The target is a transcriptional regulator with an XRE-family HTH domain, from Actinomycetes.

Target sequence: MNSLPSDTFTRLLRIERERQRISQAELARRMAGTLGTNVDPTAVTRIEQQTRAVRLDEAVAMATALGVPLAALLAEDQVGENEALKQRYLVELAAAQRQWEQSRQEIGRLTSLIQSLSVPRSGSVDQEDH

Starting binder: SSLEEVDKLIQKQQDLQIEYIRAALRYIDMKTDPRRGYSEEEIRRAEEESRRKKRELREIVEKILRILREMLA

Backbone model:
């Protein structure tokens, strides 16, 4: 245990925000709804850079804005890094599913061709041309 | 019989695709969840199950395509 919870929080916050492709300004806007007050976009920047301490209310609002439990941003065991890795695997799974969908489209194309043509065999054509 | 065989294989392919997605998601969750304490053996079994489903899916798709191309020959 070599880091403070605030060090872990700011690191995992940044990782999760960047994974979701949310700007610091957008995060501040979402926090404002939860906190009931305007949030200066530079506050998020300073919190992530650790030049400003995060309040508990802010930490809860940030977790809420990202749709993750606060505990996910406090875990020493690289929970945020493992969550980032999980999202990479899910993207790869989605890509694989798109390739399987392309195969299904080819199967559908060939099936429709067979049905629509009741095609004379290509061997018949070959015999006539050769 | 060949179109009947293809129809059965397509149904099987669709079921297997759902099974593959479930197996892949189970593996991903186990691999990346630091709070669960899954053993390396449990994670390895989940990975192998996911890989097995992927291979079965690939084989069925290849078989379907082979049958359809032969019918067009």
């Amino acid at each position: 245990m070599n880091s403070l919870p605030s060090d872990t929080f700011t690191r995992l916050l940044r990782i999760e925000r960047e994974r979701q492709r949310i700007s610091q300004a957008e995060l501040a806007r979402r926090m404002a709804g939860t906190l009931g007050t305007n949030v200066d976009p530079t506050a998020v920047t300073r919190i992530e850079q650790q030049t400003r301490a995060v309040r508990l209310d802010e930490a809860v609002a940030m977790a809420t804005a990202l749709g993750v439990p606060l505990a996910a941003l406090l875990a020493e065991d690289q929970v945020g890094e493992n969550e980032a890795l999980k999202q990479r695997y899910l993207v790869e799974l989605a890509a694989a599913q798109r390739q399987w969908e392309q195969s299904r489209q080819e199967i559908g194309r060939l099936t429709s061709l067979i049905q629509s043509l009741s095609v004379p065999r290509s061997g018949s054509v070959d015999q006539e041309d050769h | 019989s060949s179109l009947e065989e293809v129809d059965k294989l397509i149904q099987k392919q669709q079921d297997l695709q759902i099974e593959y997605i479930r197996a892949a998601l189970r593996y991903i969750d186990m691999k990346t969840d630091p709070r669960r304490g899954y053993s390396e053996e449990e994670i390895r079994r989940a990975e192998e199950e996911s890989r097995r489903k992927k291979r079965e899916l690939r084989e069925i798709v290849e078989k379907i395509l082979r049958i359809l191309r032969e019918m067009l020959a």

Nothing here was tested in an assay; every structure and every effect on binding is a model's prediction.

Step 1 mutates the binder with Q14->M/I28->V/I64->R/R69->V, and the predicted effect is strongly unfavorable. In the starting design, I28 on binder helix 1 rests against target K86 and Y89, and I64 on helix 2 against target I107. Valine shortens one hydrophobic contact and arginine puts a charge into the other. Either could hurt, but the variant yields no reliable pose to inspect.

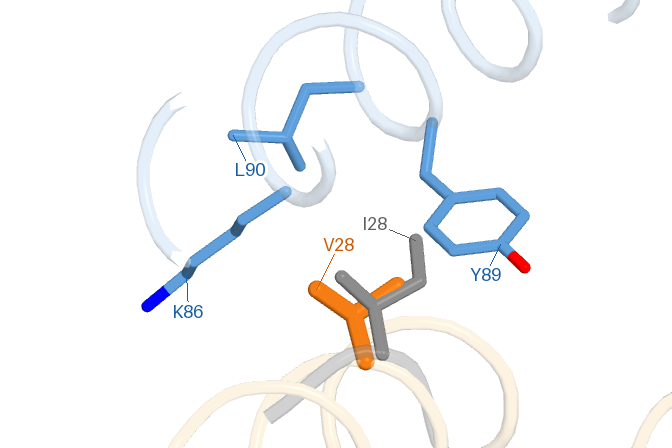
I28->V overlaid on the earlier pose by target K86, Y89 and L90, with the old side chain gray, the new one orange and target residues blue. Throughout, dashed lines are the polar contacts of just the one model drawn; only those that persist from model to model count as bonds in the text.

Swapped into the starting design in step 2, Q14->W/Y20->L/L65->F/L72->I severely impairs predicted binding. Binder Y20 originally covers target L93, while L65 meets target E106 and I107, and L72 meets target L110, L113 and I114. The replacements are all hydrophobic, so shape may matter as much as greasiness, though the model cannot place this variant with confidence.

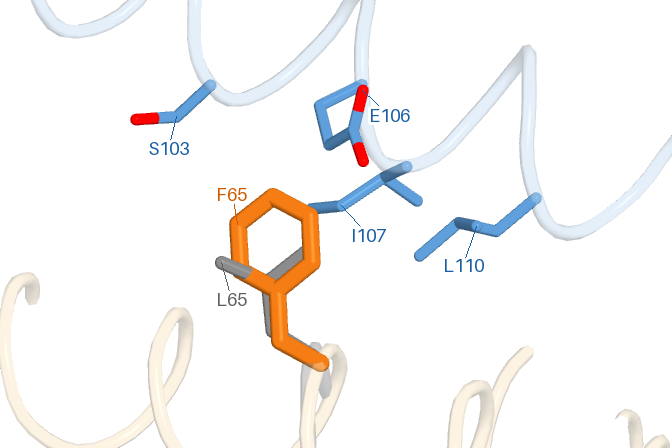
L65->F overlaid on the earlier pose, near target E106, I107 and L110.

Under Q17->G/R35->A/R51->A/R58->N, step 3, predicted affinity holds steady. Glycine gives up binder Q17's hydrogen bond to target R104, while N58 gains one to target W100. Binder Y20 and K54 also settle against W100 as V61 leaves it. The gains may offset the losses, and the replaced arginines had little contact to lose. The starting design stays.

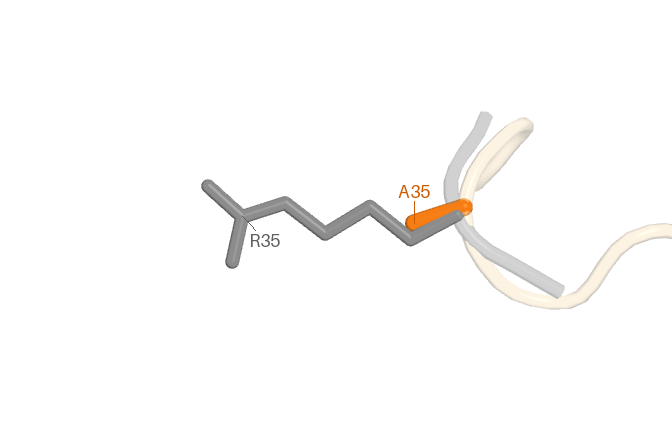
R35->A, with the old binder overlaid on the new pose.

In step 4, the prediction for Q14->E/I21->L/K31->W/L72->W falls far below the starting design. Binder I21 had lain against target Q97, and K31 only grazed target Y89. Tryptophan at 72 may be too bulky for the leucine's place among target L110, L113 and I114, but with no dependable pose the cause stays open.

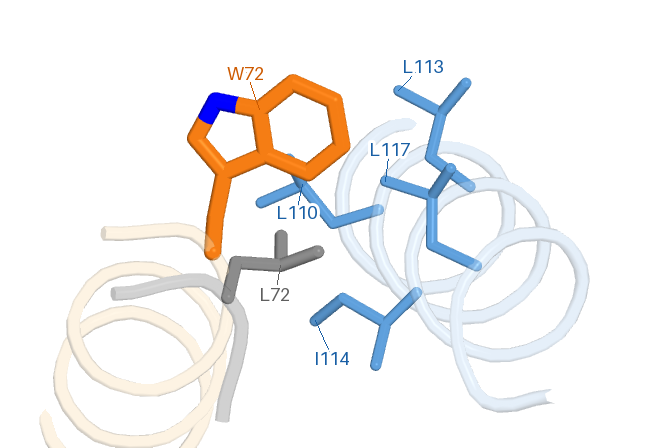
L72->W beside target L110, L113, I114 and L117.

Step 5, Q13->D/V61->T, is predicted to make a tighter binder. Q13 on binder helix 1 only brushed target R104, whereas D13 forms a salt bridge with it and a hydrogen bond to target W100. A carboxylate suits this spot, where an arginine and an indole both offer hydrogen-bond donors. Binder T61 touches W100 more lightly than valine did, and Q17 trades its bond to R104 for one to target Q97. The aspartate is the likelier source of the gain, though it is not tested alone. Both mutations are carried forward in the best design so far.

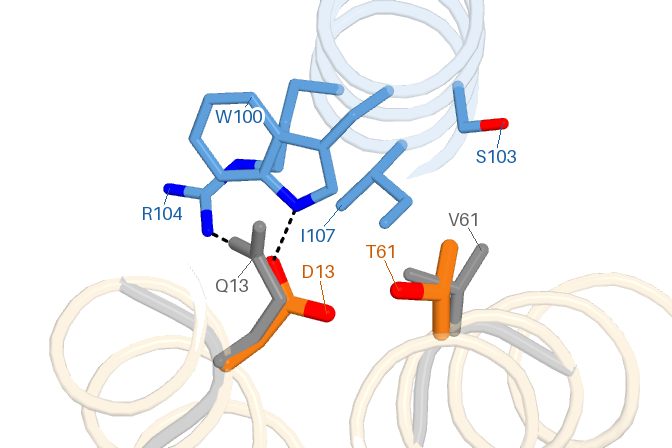
Q13->D/V61->T with target W100, S103, R104 and I107, the old binder overlaid on the new pose.

For D13->V/Q17->L, step 6, the computed effect is unfavorable. Both new side chains lie against target W100, but the binder loses D13's salt bridge and hydrogen bond, along with Q17's bond to target Q97. Binder L57 also slips off W100 as T61 moves in. Hydrophobic contact appears to be a poor substitute for these polar pairings.

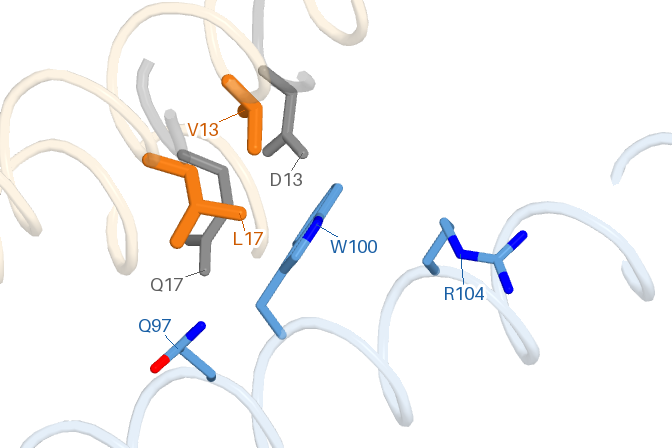
D13->V/Q17->L near target Q97, W100 and R104.

Introduced in step 7, D13->K/L72->F sharply weakens predicted binding. Lysine puts a positive charge where the binder's aspartate paired with target R104, and phenylalanine puts a rigid ring where leucine fitted against target L110, L113 and I114. Repulsion and crowding are both plausible, but no trustworthy pose emerges to separate them.

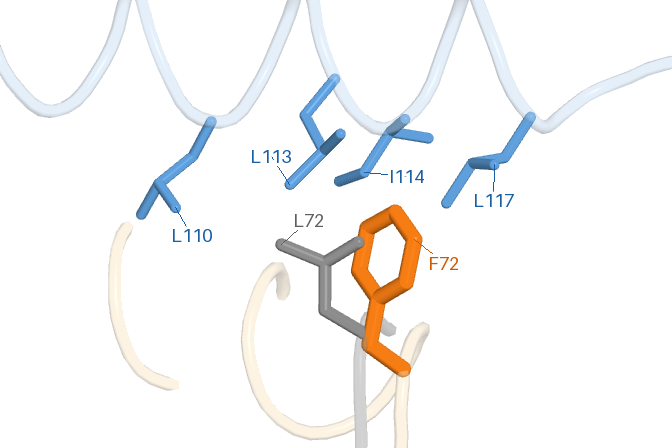
L72->F overlaid on the earlier pose, by target L110, L113 and I114.

With I28->L/T61->H/I64->W/L68->N in step 8, modelled affinity drops steeply and the pose becomes uncertain. Binder L68 had been nestled against target I107, L110 and I114, a nonpolar surface with little to offer an asparagine amide. The larger side chains at 61 and 64 could also crowd target I107, and leucine reshapes the contact with target Y89.

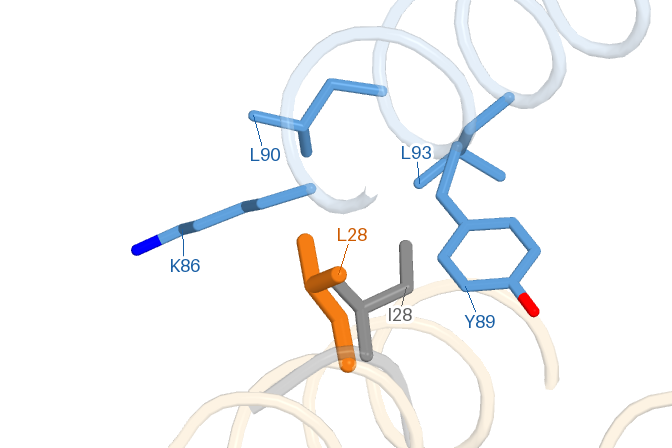
I28->L overlaid on the earlier pose, near target K86, Y89 and L93.

Step 9, Q14->Y/P34->E, is predicted to sit level with the best design so far. Binder Q14 leaned on target R104, and the tyrosine leans on target W100 instead. Position 34, in the binder's loop, skims target N82 either way. Elsewhere, binder I21 leaves target L93 and binder R51 approaches the like-charged target R21. With no net gain, neither mutation is kept.

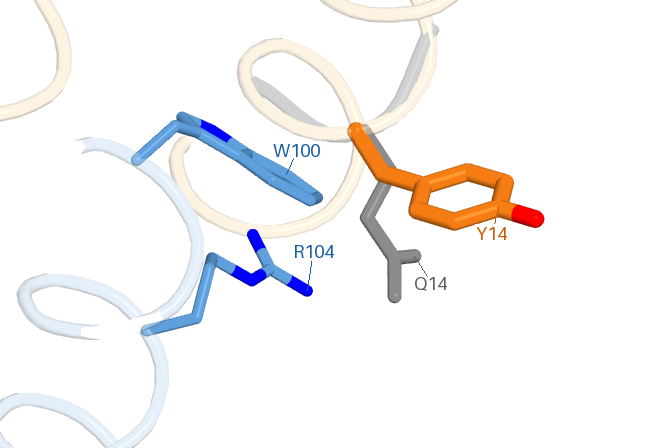
Q14->Y with target W100 and R104, the old binder overlaid on the new pose.

In step 10, Q14->M/R35->Y/L57->W/T61->D gives a looser binder in the model. New contacts do form: binder Y35 with target A72, W57 with target A96 as well as W100, and D61 through a hydrogen bond to target S103. However, the salt bridges from binder R35 to target E16 and from D13 to target R104 disappear, and M14 has only a faint hold on R104. The lost charge pairs may outweigh the additions.

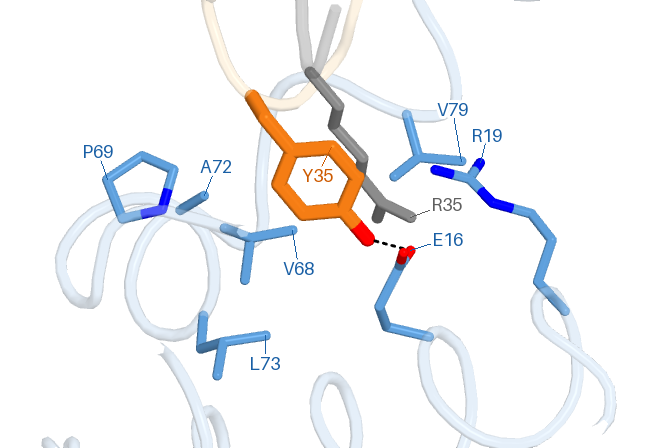
R35->Y near target E16, R19 and A72.

Step 11 brings Y20->W/A24->M/I28->Y/I64->L, with a strongly unfavorable predicted effect. Binder Y20 and A24 had flanked target L93, with I28 against target Y89. Enlarging them all on one face of helix 1 could hold the helix away from the target. That is only an inference, since the pose is unreliable and the contact with target I107 changes too.

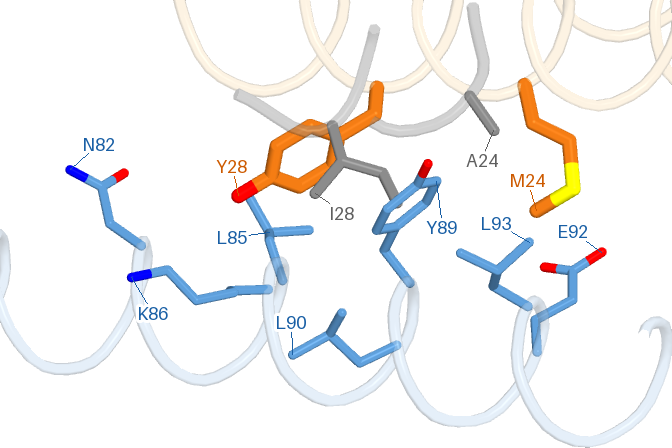
A24->M/I28->Y beside target K86, Y89 and L93.

Placed in the best design so far, step 12's Q17->S/P34->N does not alter predicted binding. Binder S17 still touches target W100 but lacks glutamine's hydrogen bond to target Q97, and N34 makes only glancing contact with target Q78 and N82. The Q97 bond thus looks dispensable, which points toward D13 as the costlier loss in step 6. Neither mutation is adopted.

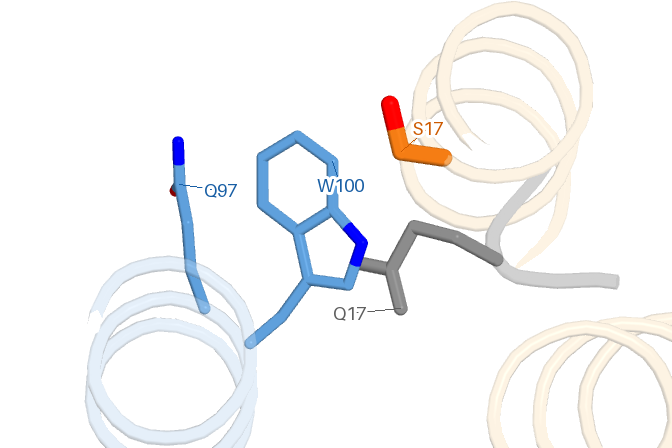
Q17->S near target Q97 and W100.

Under step 13's D13->Y/R35->M/L57->V/L72->Q, predicted affinity goes far down. Binder Y13 bonds to the backbone of target W100 but cannot form a salt bridge with R104. Q72 keeps target L113 while losing L110 and I114, and V57 stays on W100. M35 gives up the salt bridge to target E16 and spreads over E16, V68, A72 and L73. This extra loop contact apparently cannot make up for the losses.

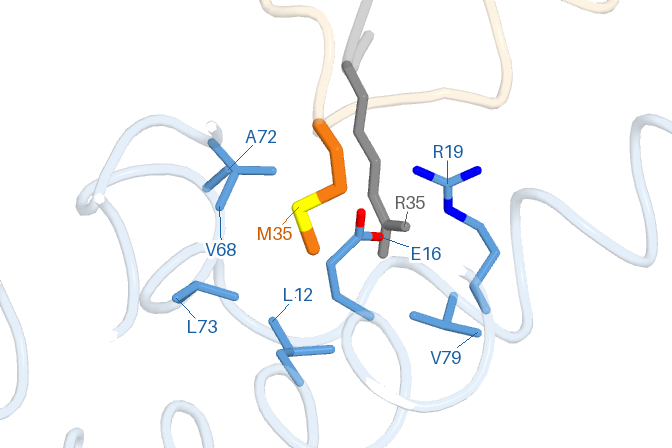
R35->M among target E16, V68, A72 and L73.

In step 14, the model places Q14->H/L65->N far below the best design so far, without a credible pose. Binder Q14 had touched target R104, and L65 had covered target E106 and I107. Since position 14 accepted tyrosine in step 9, suspicion falls more on asparagine, which is polar and a poorer helix former than leucine.

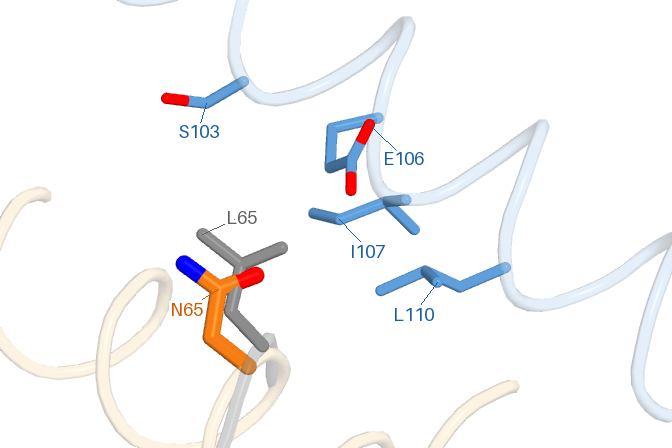
L65->N overlaid on the earlier pose, by target S103, E106 and I107.

Step 15, D29->G/L65->I, is expected to leave the binder neither tighter nor looser. Glycine removes binder D29's slight contact with target K86. I65 stays on target I107 and shifts from E106 to S103, while binder R69 gains a salt bridge to E106 and contact with target L110. An aliphatic side chain of leucine's size seems sufficient at 65, but the mutations are not kept.

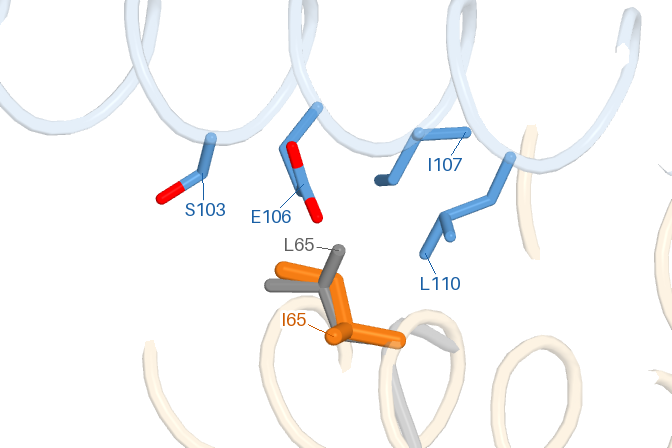
L65->I with target S103, E106 and I107, the old binder overlaid on the new pose.

For L68->F/R69->L in step 16, the prediction is strongly unfavorable. Binder R69 had been at the fringe of target E106 and L110, whereas L68 sat squarely against target I107, L110 and I114. A phenyl ring may not fit there, although the lack of a convincing pose leaves this unconfirmed.

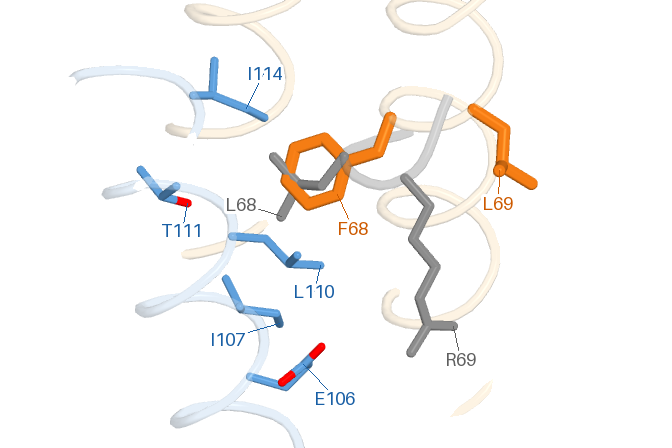
L68->F/R69->L overlaid on the earlier pose, near target E106, I107, L110 and I114.

Swapped in at step 17, I10->F/Q14->E/Q17->G/Y27->F boosts predicted binding. Binder F10 keeps the backbone hydrogen bond to target R104 and the contact with target I107, and now also lies against R104. E14 adds a salt bridge to that arginine, alongside D13's. F27 sits against target Y89, which tyrosine only brushed, while G17 gives up the bond to target Q97. Closer engagement of R104 and Y89 plausibly explains the gain, but no mutation is isolated, and E14 also appeared in step 4's much poorer variant. All four are carried forward in the best design so far.

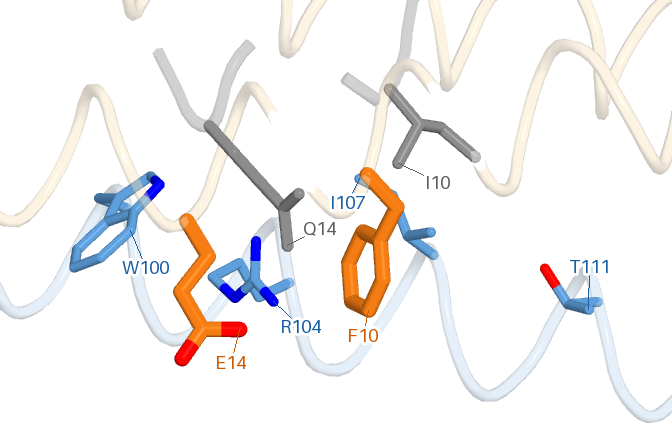
I10->F/Q14->E by target W100, R104 and I107.

With step 18's I21->T/L25->R/F27->N/L68->H, computed affinity goes down. Binder T21 and H68 gain hydrogen bonds to target Q97 and T111, and R25 still reaches target L93. But N27 lets go of target Y89, binder L65 loses target E106 and I107, and L72 loses target L110. Histidine keeps leucine's contacts yet may disturb its neighbors, and the new bonds do not seem to repay the lost packing.

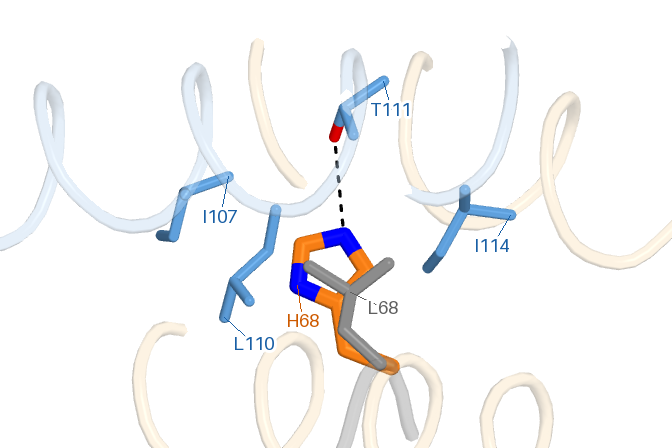
L68->H among target I107, L110, T111 and I114.

In step 19, F10->I/I64->V is predicted to be level with the best design so far. Binder I10 keeps the backbone bond to target R104 but no longer rests against it, and both I10 and V64 still touch target I107. Binder I28 loses target L93. The tie suggests that F10 was not essential to step 17's gain and that position 64 can shrink a little. Neither mutation is kept.

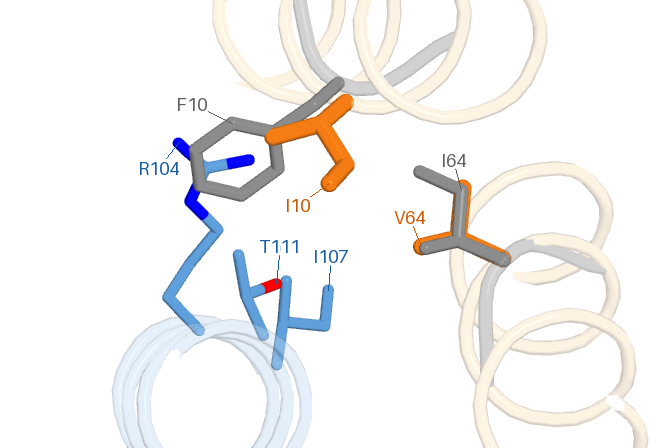
F10->I/I64->V with target R104, I107 and T111, the old binder overlaid on the new pose.

The best design overall comes from step 17 and carries I10->F/Q13->D/Q14->E/Q17->G/Y27->F/V61->T. It has a confidently modelled interface and is predicted to bind far better than the starting design.

Final binder: SSLEEVDKLFQKDEDLGIEYIRAALRFIDMKTDPRRGYSEEEIRRAEEESRRKKRELREITEKILRILREMLA

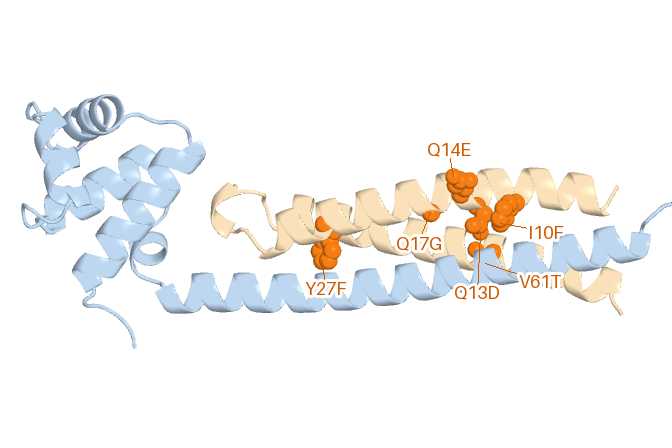
The whole final complex, with the target pale blue, the binder pale orange and side chains that differ from the start as orange spheres.

The predictions favor a binder that lays two helices along the target's helical stretch from N82 to I114, with acidic side chains facing target R104. Binder D13 pairs with both R104 and W100, and E14 can add to the charge pairing. Valine, lysine and tyrosine at 13 appear only in poorer designs.

Around target I107, L110, L113 and I114, the model prefers medium-sized aliphatic side chains: isoleucine or valine at binder 64, leucine or isoleucine at 65, and leucine at 68 and 72. Binder 10 takes phenylalanine or isoleucine, and L57 covers target W100. Toward target Y89 and L93, the favored binder residues are Y20, a small A24, L25, an aromatic ring at 27 and I28. Positions 17 and 34 are more forgiving.

The predictions argue against losing the R104 salt bridge, putting aromatic or polar residues at binder 64, 65, 68 or 72, and trading hydrophobic packing for scattered hydrogen bonds. Because the mutations came in groups, these preferences are patterns across designs, and no single substitution is proven responsible.